Editing a minibinder against a DUF1653 domain-containing protein

The target, a DUF1653 domain-containing protein from Rhabditida: MEQLQKAALKVLEEAKRDEELHSVACNMQKQPGRIYHLYQRKDGYRYFSLLCPDEWGKEEKRKEYVASYRLEPDRSWTPTSEIVKRDLQFRSLDAFLKQPPFKIE

The starting binder, a helical minibinder of 78 residues: SSDELESILIILVQIILRILLSNGESFEAARSLIEQIAKMSSISEILDFLESVVEKGGLEEKDRKEASAKVRELKKQQ

Predicted starting complex, target first:
Amino acid sequence: MEQLQKAALKVLEEAKRDEELHSVACNMQKQPGRIYHLYQRKDGYRYFSLLCPDEWGKEEKRKEYVASYRLEPDRSWTPTSEIVKRDLQFRSLDAFLKQPPFKIE
Amino acid sequence: SSDELESILIILVQIILRILLSNGESFEAARSLIEQIAKMSSISEILDFLESVVEKGGLEEKDRKEASAKVRELKKQQ
Repeated sequence: MEQLQKAALKVLEEAKRDEELHSVACNMQKQPGRIYHLYQRKDGYRYFSLLCPDEWGKEEKRKEYVASYRLEPDRSWTPTSEIVKRDLQFRSLDAFLKQPPFKIE
Repeated sequence: SSDELESILIILVQIILRILLSNGESFEAARSLIEQIAKMSSISEILDFLESVVEKGGLEEKDRKEASAKVRELKKQQ
């Protein structure tokens, strides 16, 4: 049960991050399923872009780059480094629940 | 196995918490739910509690049906 409590509390920490990310400046309508790239200027101003640092092609943007996130249908944000893990967790639950009861008779 | 069932329970709890928060549950209420779950001694007790939370939580109908179905399916596996 200790691992359950730790995993559940992590959801709350992620929800706090989600609220912060929703306050970030974005000059476009955000769409679930899309990847957005977070940048922070020297003065602390943060903004999202659809362009990653390589697509900008400017050293300034590489220095300003912070992280990339996928916006989920439930309005949560998944770091791109964690997308595979999150999708696997959903698949694992669904696969387990869809197993037929095993009976030998 | 019991280890596999516990691992799946952890994933289910995380998903239900995300659904509750996306439906407007406060951080304080969600933390209280986590503390209550942490005091429970069996998977059966936790699943009964989760079923009650989902039914009472004022979720949008789609989310309530999905969450309730997942809880009930896991109850069948034990």

The site lies mainly on two helical stretches of the target. One presents Leu4, Ala8, Val11 and Leu12, followed by the charged Glu14, Lys16 and Glu19; the other presents Leu93, Phe96 and Leu97. The binder's first helix touches both stretches, its second lies along the former, and its fourth meets the latter.

Every structure and binding outcome here is predicted by computer, not measured. Each mutant is made from and compared with the baseline, the best design up to that point. Edits always name binder residues.

1. Would the Leu21Glu and Met40Phe mutant bind better or worse than the baseline? Far worse, by prediction, so the baseline stays. Binder Leu21 rests against target Leu12, while Met40, in a loop, only grazes target Met1. The mutant cannot be placed reliably, so its contacts are unknown. Putting a charge against a hydrophobic side chain may be costly, but the two edits cannot be judged separately.

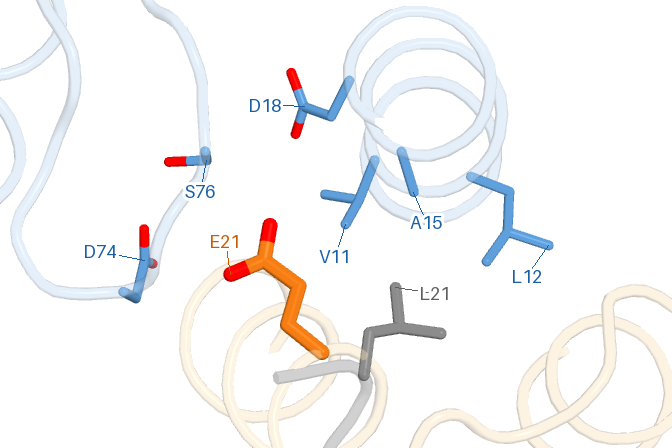
Leu21Glu, laid onto the baseline's pose near target Val11, Leu12 and Ala15, with the old side chain gray, the new one orange and target residues blue. These views use one predicted model apiece and draw its polar contacts as dashes; only those that persist from model to model count as bonds in the text.

2. Is Phe27Trp with Arg31Lys worth making? Probably not: binding is predicted to fall sharply, and neither edit is kept. In the baseline, binder Phe27 lies across target Ala15, Lys16 and Glu19, and Arg31 leans on target Leu12. The mutant has no dependable pose. The larger tryptophan may fit poorly, or lysine may cover the leucine less well than arginine does.

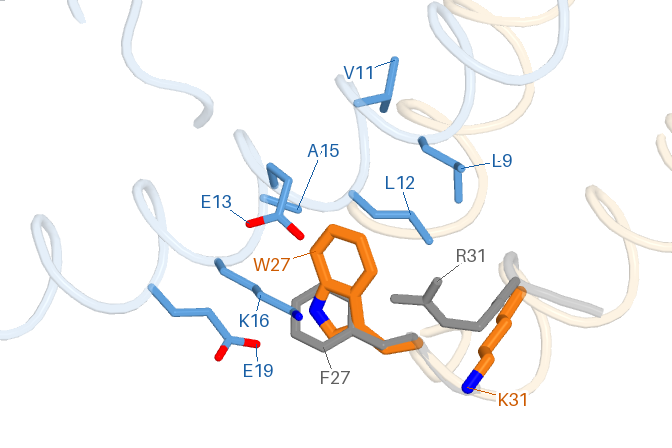
Phe27Trp and Arg31Lys, laid onto the baseline's pose beside target Leu12, Ala15, Lys16 and Glu19.

3. Does the Ser22Gly and Ala30Val mutant gain or lose affinity? It gains predicted affinity and becomes the baseline. Binder Ala30 hardly reaches target Leu12, whereas Val30 sits against it. Ser22 skims target Asp74, and Gly22 skims Asp74 and Arg75. Elsewhere, binder Phe27 picks up target Leu12 and binder Arg18 picks up target Arg86, while binder Leu12 leaves target Leu93. Valine's extra methyl groups plausibly fill a hydrophobic gap, though the glycine may contribute too.

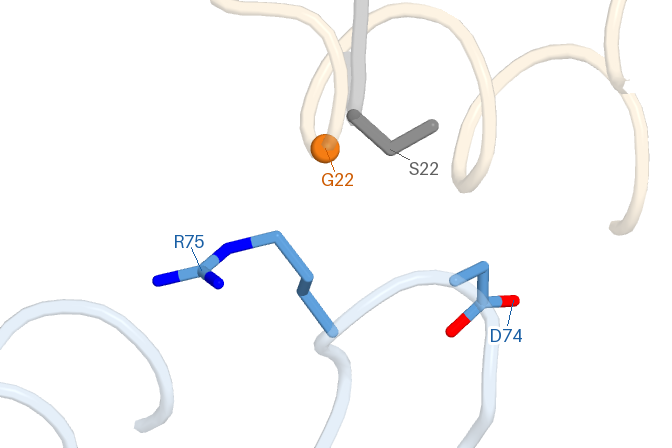
Ser22Gly beside target Asp74 and Arg75.

4. Could you say whether Leu74Phe is a favorable change? Yes, it is predicted to be favorable, and it joins the baseline. Both side chains contact target Phe96 and Leu97. Binder Leu12 regains target Leu93, while binder Glu4 loses target Phe96. Since position 74 keeps the same partners, the likely explanation is that a broad aromatic ring covers this hydrophobic patch more fully.

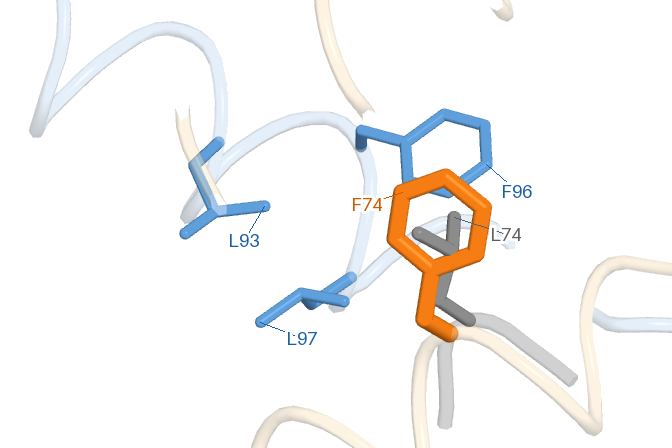
Leu74Phe among target Leu93, Phe96 and Leu97.

5. Can the Lys76Arg mutant out-bind the baseline? No, the prediction is roughly a tie, and lysine stays. Binder Lys76 has no lasting contact with the target, and Arg76 merely brushes target Gln99 and Pro101. Exchanging one positive side chain for another at the rim seems to matter little.

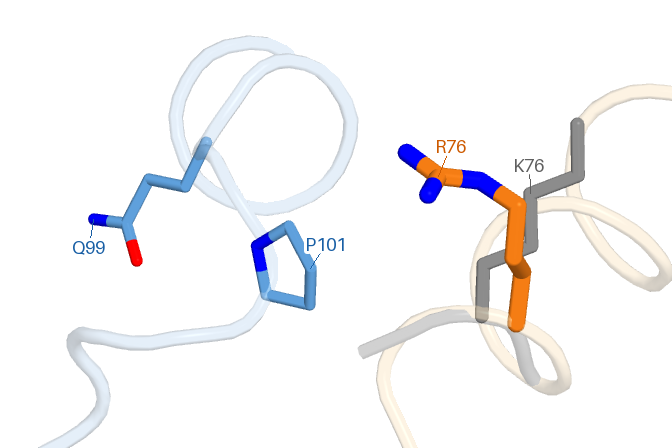
Lys76Arg near target Gln99 and Pro101.

6. What is the binding verdict on Gln77Thr? Indifferent: no real change is predicted, and the edit is not adopted. Binder Gln77 touches target Phe96 and Gln99 and hydrogen-bonds to the Gln99 backbone. The shorter threonine keeps only Phe96. That hydrogen bond apparently adds little, perhaps because water can satisfy polar groups at an exposed edge.

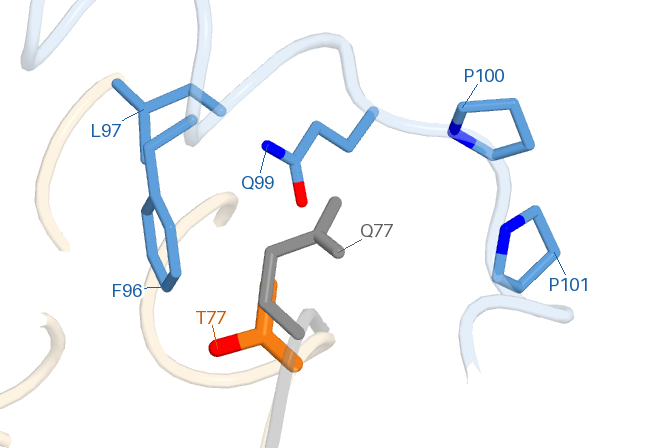
Gln77Thr beside target Phe96 and Gln99.

7. Would the Leu12Trp and Gln14Ile mutant bind better or worse than the baseline? Its predicted binding is much worse, and it is dropped. In the baseline, binder Leu12 meets target Leu93, while binder Gln14 lies against target Ala7 and Val11 and hydrogen-bonds to the Ala7 backbone. No trustworthy pose emerges for the mutant. Isoleucine's side chain cannot make that bond, and tryptophan may crowd the interface; either or both could be responsible.

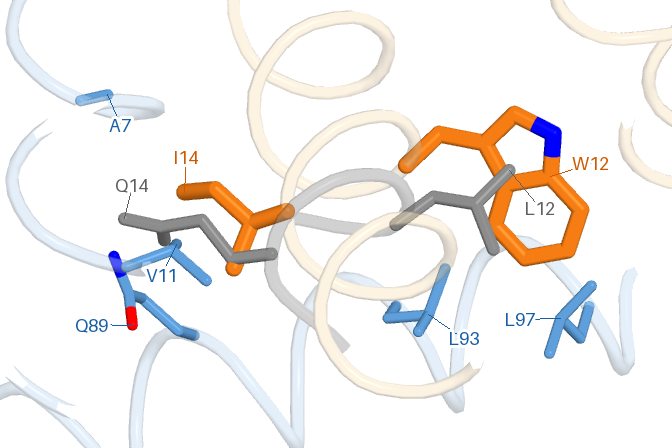
Leu12Trp and Gln14Ile with target Ala7, Val11 and Leu93.

8. Is Glu73Arg worth making? Not for binding: little change is expected, so glutamate remains. Both side chains lean on target Leu97. Reversing the charge makes no evident difference, which suggests that the leucine meets the hydrocarbon stem that both residues offer.

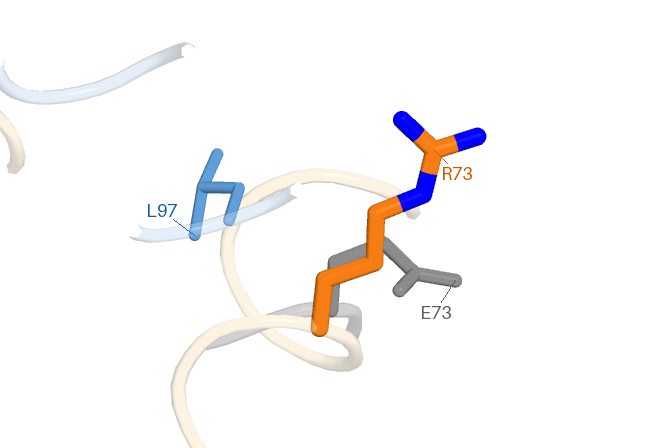
Glu73Arg next to target Leu97.

9. Does the Arg18Tyr and Ile34Val mutant gain or lose affinity? It loses a great deal of predicted affinity and is set aside. Binder Arg18 forms a salt bridge with target Glu14 and touches Val11, Asp74 and the like-charged Arg86. Tyr18 keeps Val11 and hydrogen-bonds to Glu14, but gives up the charge pairing, Asp74 and Arg86. Binder Ile34 contacts target Ala8, Leu9 and Leu12; the smaller valine trades Leu12 for Gln5. Binder Leu21 also loses target Ala15. Both the missing salt bridge and the thinner hydrophobic packing are plausible causes.

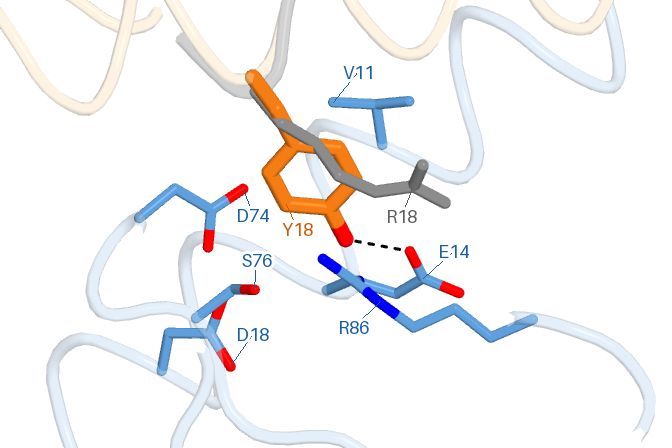
Arg18Tyr near target Val11, Glu14, Asp74 and Arg86.

10. Could you say whether Leu5Trp is a favorable change? No, it is predicted to be unfavorable, and leucine stays. Binder residue 5 contacts target Phe96 before and after, so the contacts do not explain the loss. A larger ring beside this phenylalanine is evidently no guarantee of a better fit.

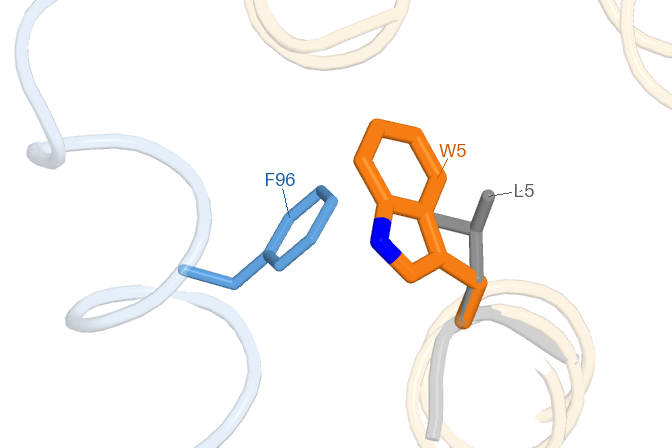
Leu5Trp beside target Phe96.

11. Can the Leu12Trp and Ile15Trp mutant out-bind the baseline? No, it is predicted to fall far short, and the baseline stands. Binder Trp12 keeps leucine's contact with target Leu93. Binder Ile15 only brushes target Phe90 and Leu93, whereas Trp15 presses on Leu93. Meanwhile, binder Arg18 loses target Asp74 and Arg86, and binder Leu21 loses target Ala15. The bulky rings may displace the helix. Leu12Trp appears in both this mutant and mutant 7, making it a suspect, but it is never tested alone.

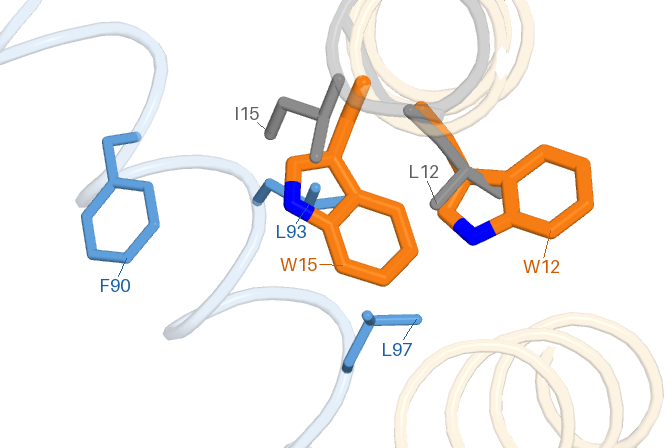
Leu12Trp and Ile15Trp with target Phe90, Leu93 and Leu97.

12. What is the binding verdict on Ile8Ser with Arg18Lys? Unfavorable: much weaker binding is predicted, and both edits are discarded. Binder Ile8 spans target Ser92, Leu93 and Phe96, but the small, polar serine reaches only Phe96. Lys18 retains only target Val11, losing the Glu14 salt bridge despite its positive charge. Binder Leu21 loses target Ala15, although binder Glu4 regains target Phe96 and binder Gln77 hydrogen-bonds to the target's Leu97 backbone. As with tyrosine, replacing Arg18 may be costly, but here a stripped hydrophobic patch could equally explain the drop.

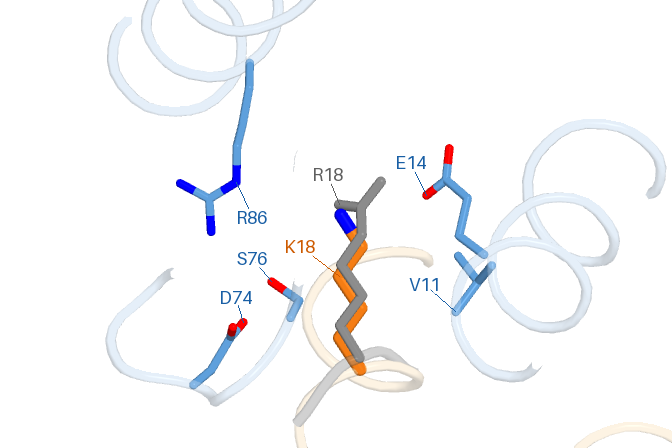
Arg18Lys near target Val11, Glu14, Asp74 and Arg86.

13. Would the Glu73Pro mutant bind better or worse than the baseline? Worse, according to the prediction, so it is not kept. Pro73 still touches target Leu97. Farther away, binder Arg18 loses its packing against target Val11, Asp74 and Arg86, while binder Phe27 gains target Glu19. Since arginine is tolerated at position 73, the backbone is the likelier problem: proline lacks the amide hydrogen that a helix needs and may distort the binder's fourth helix.

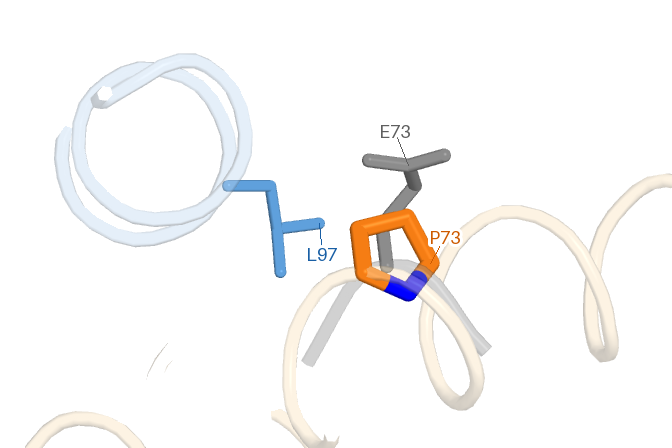
Glu73Pro next to target Leu97.

14. Is Val13Met worth making? Not for binding, which is expected to stay about level; valine remains. Binder Val13 touches target Leu4, and methionine extends to Ala7 and Ala8 as well. Target Leu4 also gains binder Leu9 as a partner but loses binder Ile37. The longer side chain seems to rearrange the packing without improving it.

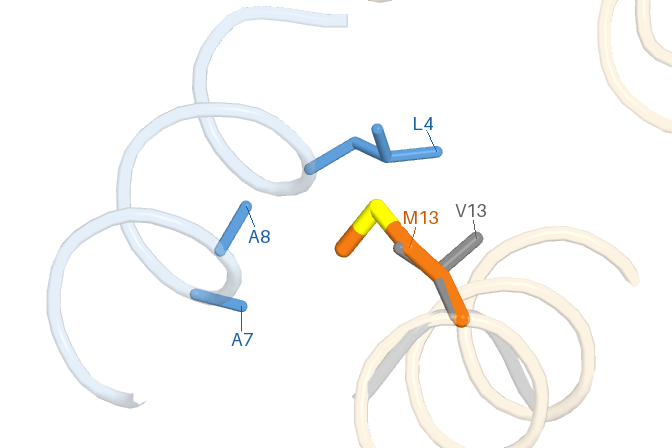
Val13Met among target Leu4, Ala7 and Ala8.

15. Does the Ile8Met and Phe27Lys mutant gain or lose affinity? It is predicted to gain, and it becomes the new baseline. Binder Met8 keeps isoleucine's contacts with target Ser92, Leu93 and Phe96. Binder Lys27 keeps phenylalanine's contacts with target Leu12, Ala15 and Lys16, and adds a salt bridge to Glu19. Binder Glu4 also returns to target Phe96. Lysine seems to suit this mixed surface, with a stem for packing and a charged tip for the glutamate, but flexible methionine may share the credit.

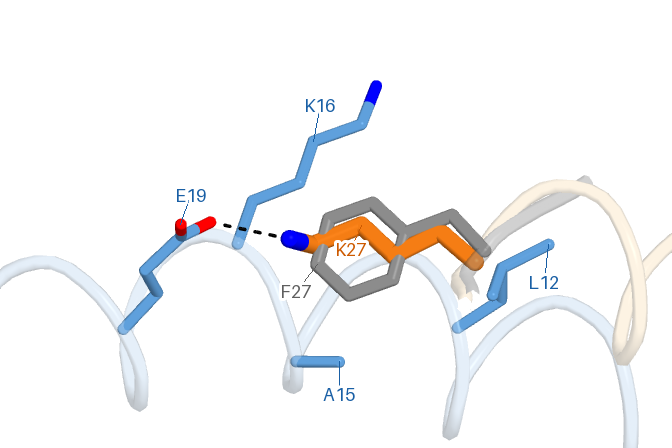
Phe27Lys beside target Leu12, Ala15, Lys16 and Glu19.

16. Could you say whether Ser42Arg is a favorable change? It is predicted to be neutral, and serine stays. Either residue in this binder loop makes only glancing contact with target Met1. Binder Gln77 gains packing against target Gln99, to no evident benefit. Position 42 probably lies too far out to matter much.

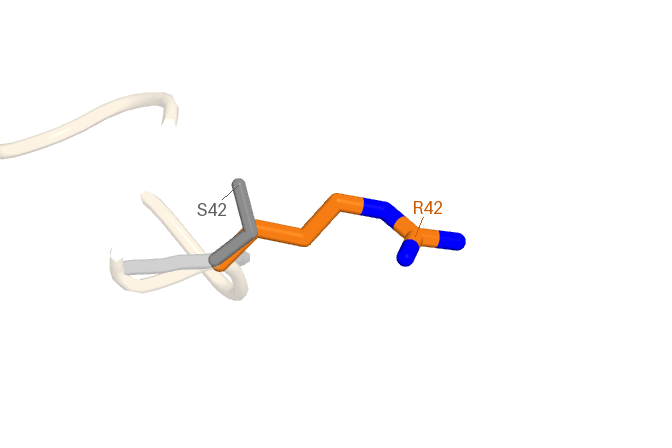
Ser42Arg, with no target residue close enough to be drawn.

17. Can the Ile10Val and Lys70Arg mutant out-bind the baseline? No, they come out about even in the prediction, and the baseline is unchanged. Binder Val10 keeps target Leu4 but loses isoleucine's contact with Gln3. Binder Arg70 keeps lysine's contact with target Leu97 and forms a salt bridge with Asp94. A gain and a loss may cancel, or both may be unimportant.

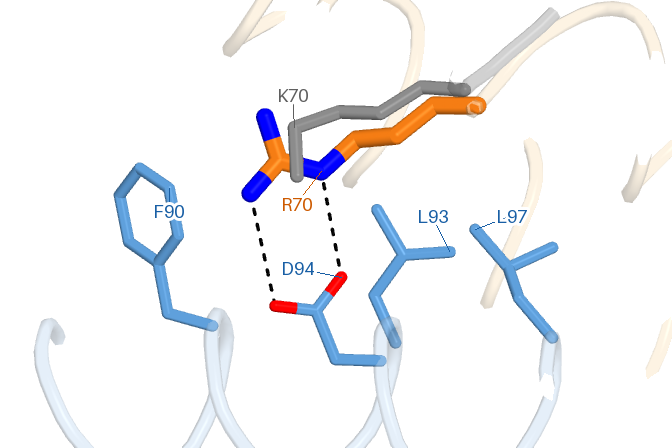
Lys70Arg near target Asp94 and Leu97.

18. What is the binding verdict on Glu4Met with Ile46Val? Indifferent: predicted binding barely moves, and neither edit is adopted. Binder Met4 touches target Phe96 just as glutamate does, and binder Val46 touches target Met1 just as isoleucine does. These outlying positions appear tolerant, although opposing effects cannot be excluded.

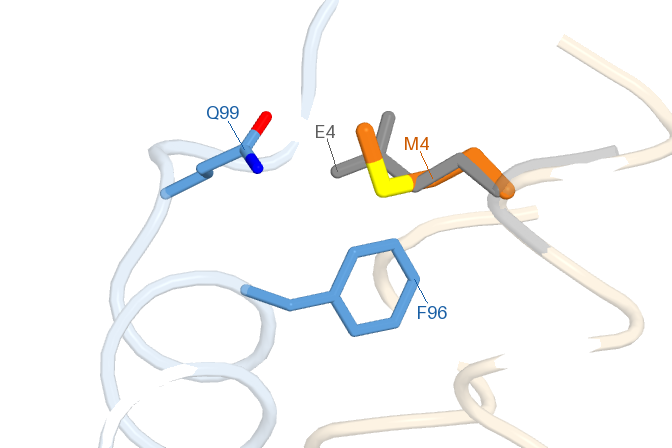
Glu4Met near target Phe96 and Gln99.

The best design overall is mutant 15, which carries Ile8Met, Ser22Gly, Phe27Lys, Ala30Val and Leu74Phe. It is predicted to bind far better than the starting binder, with a confidently modelled interface.

Its sequence: SSDELESMLIILVQIILRILLGNGESKEAVRSLIEQIAKMSSISEILDFLESVVEKGGLEEKDRKEASAKVREFKKQQ

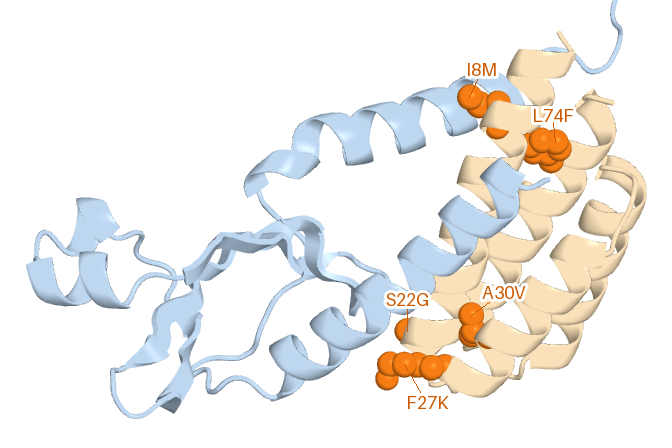
The whole final complex, with the target pale blue, the binder pale orange and the side chains that differ from the start as orange spheres.

What does this target want from a binder? The predictions favor well-fitted hydrophobic cover on both helical stretches. Against target Leu93, Phe96 and Leu97, they favor phenylalanine at binder position 74, the one gain traced to a single edit, with leucine at 5 and 12 and methionine or isoleucine at 8. Along target Ala8, Leu9, Leu12 and Ala15, the best design places Leu21, Val30 and Ile34.

Beside that hydrophobic surface, the predictions favor designs with binder Arg18 paired to target Glu14, binder Lys27 paired to target Glu19, and binder Gln14 hydrogen-bonded to the target's Ala7 backbone. The evidence for these comes from paired edits, so their individual worth is uncertain. The substitutions tried at binder positions 13, 42, 76 and 77, and the charge reversal at 73, make little predicted difference.

The predictions argue most directly against tryptophan at binder position 5 and proline at 73. With less certainty, they also discourage tryptophan at 12, 15 or 27, a small polar residue at 8, a negative charge at 21, a smaller side chain at 34, and replacing Gln14 or Arg18.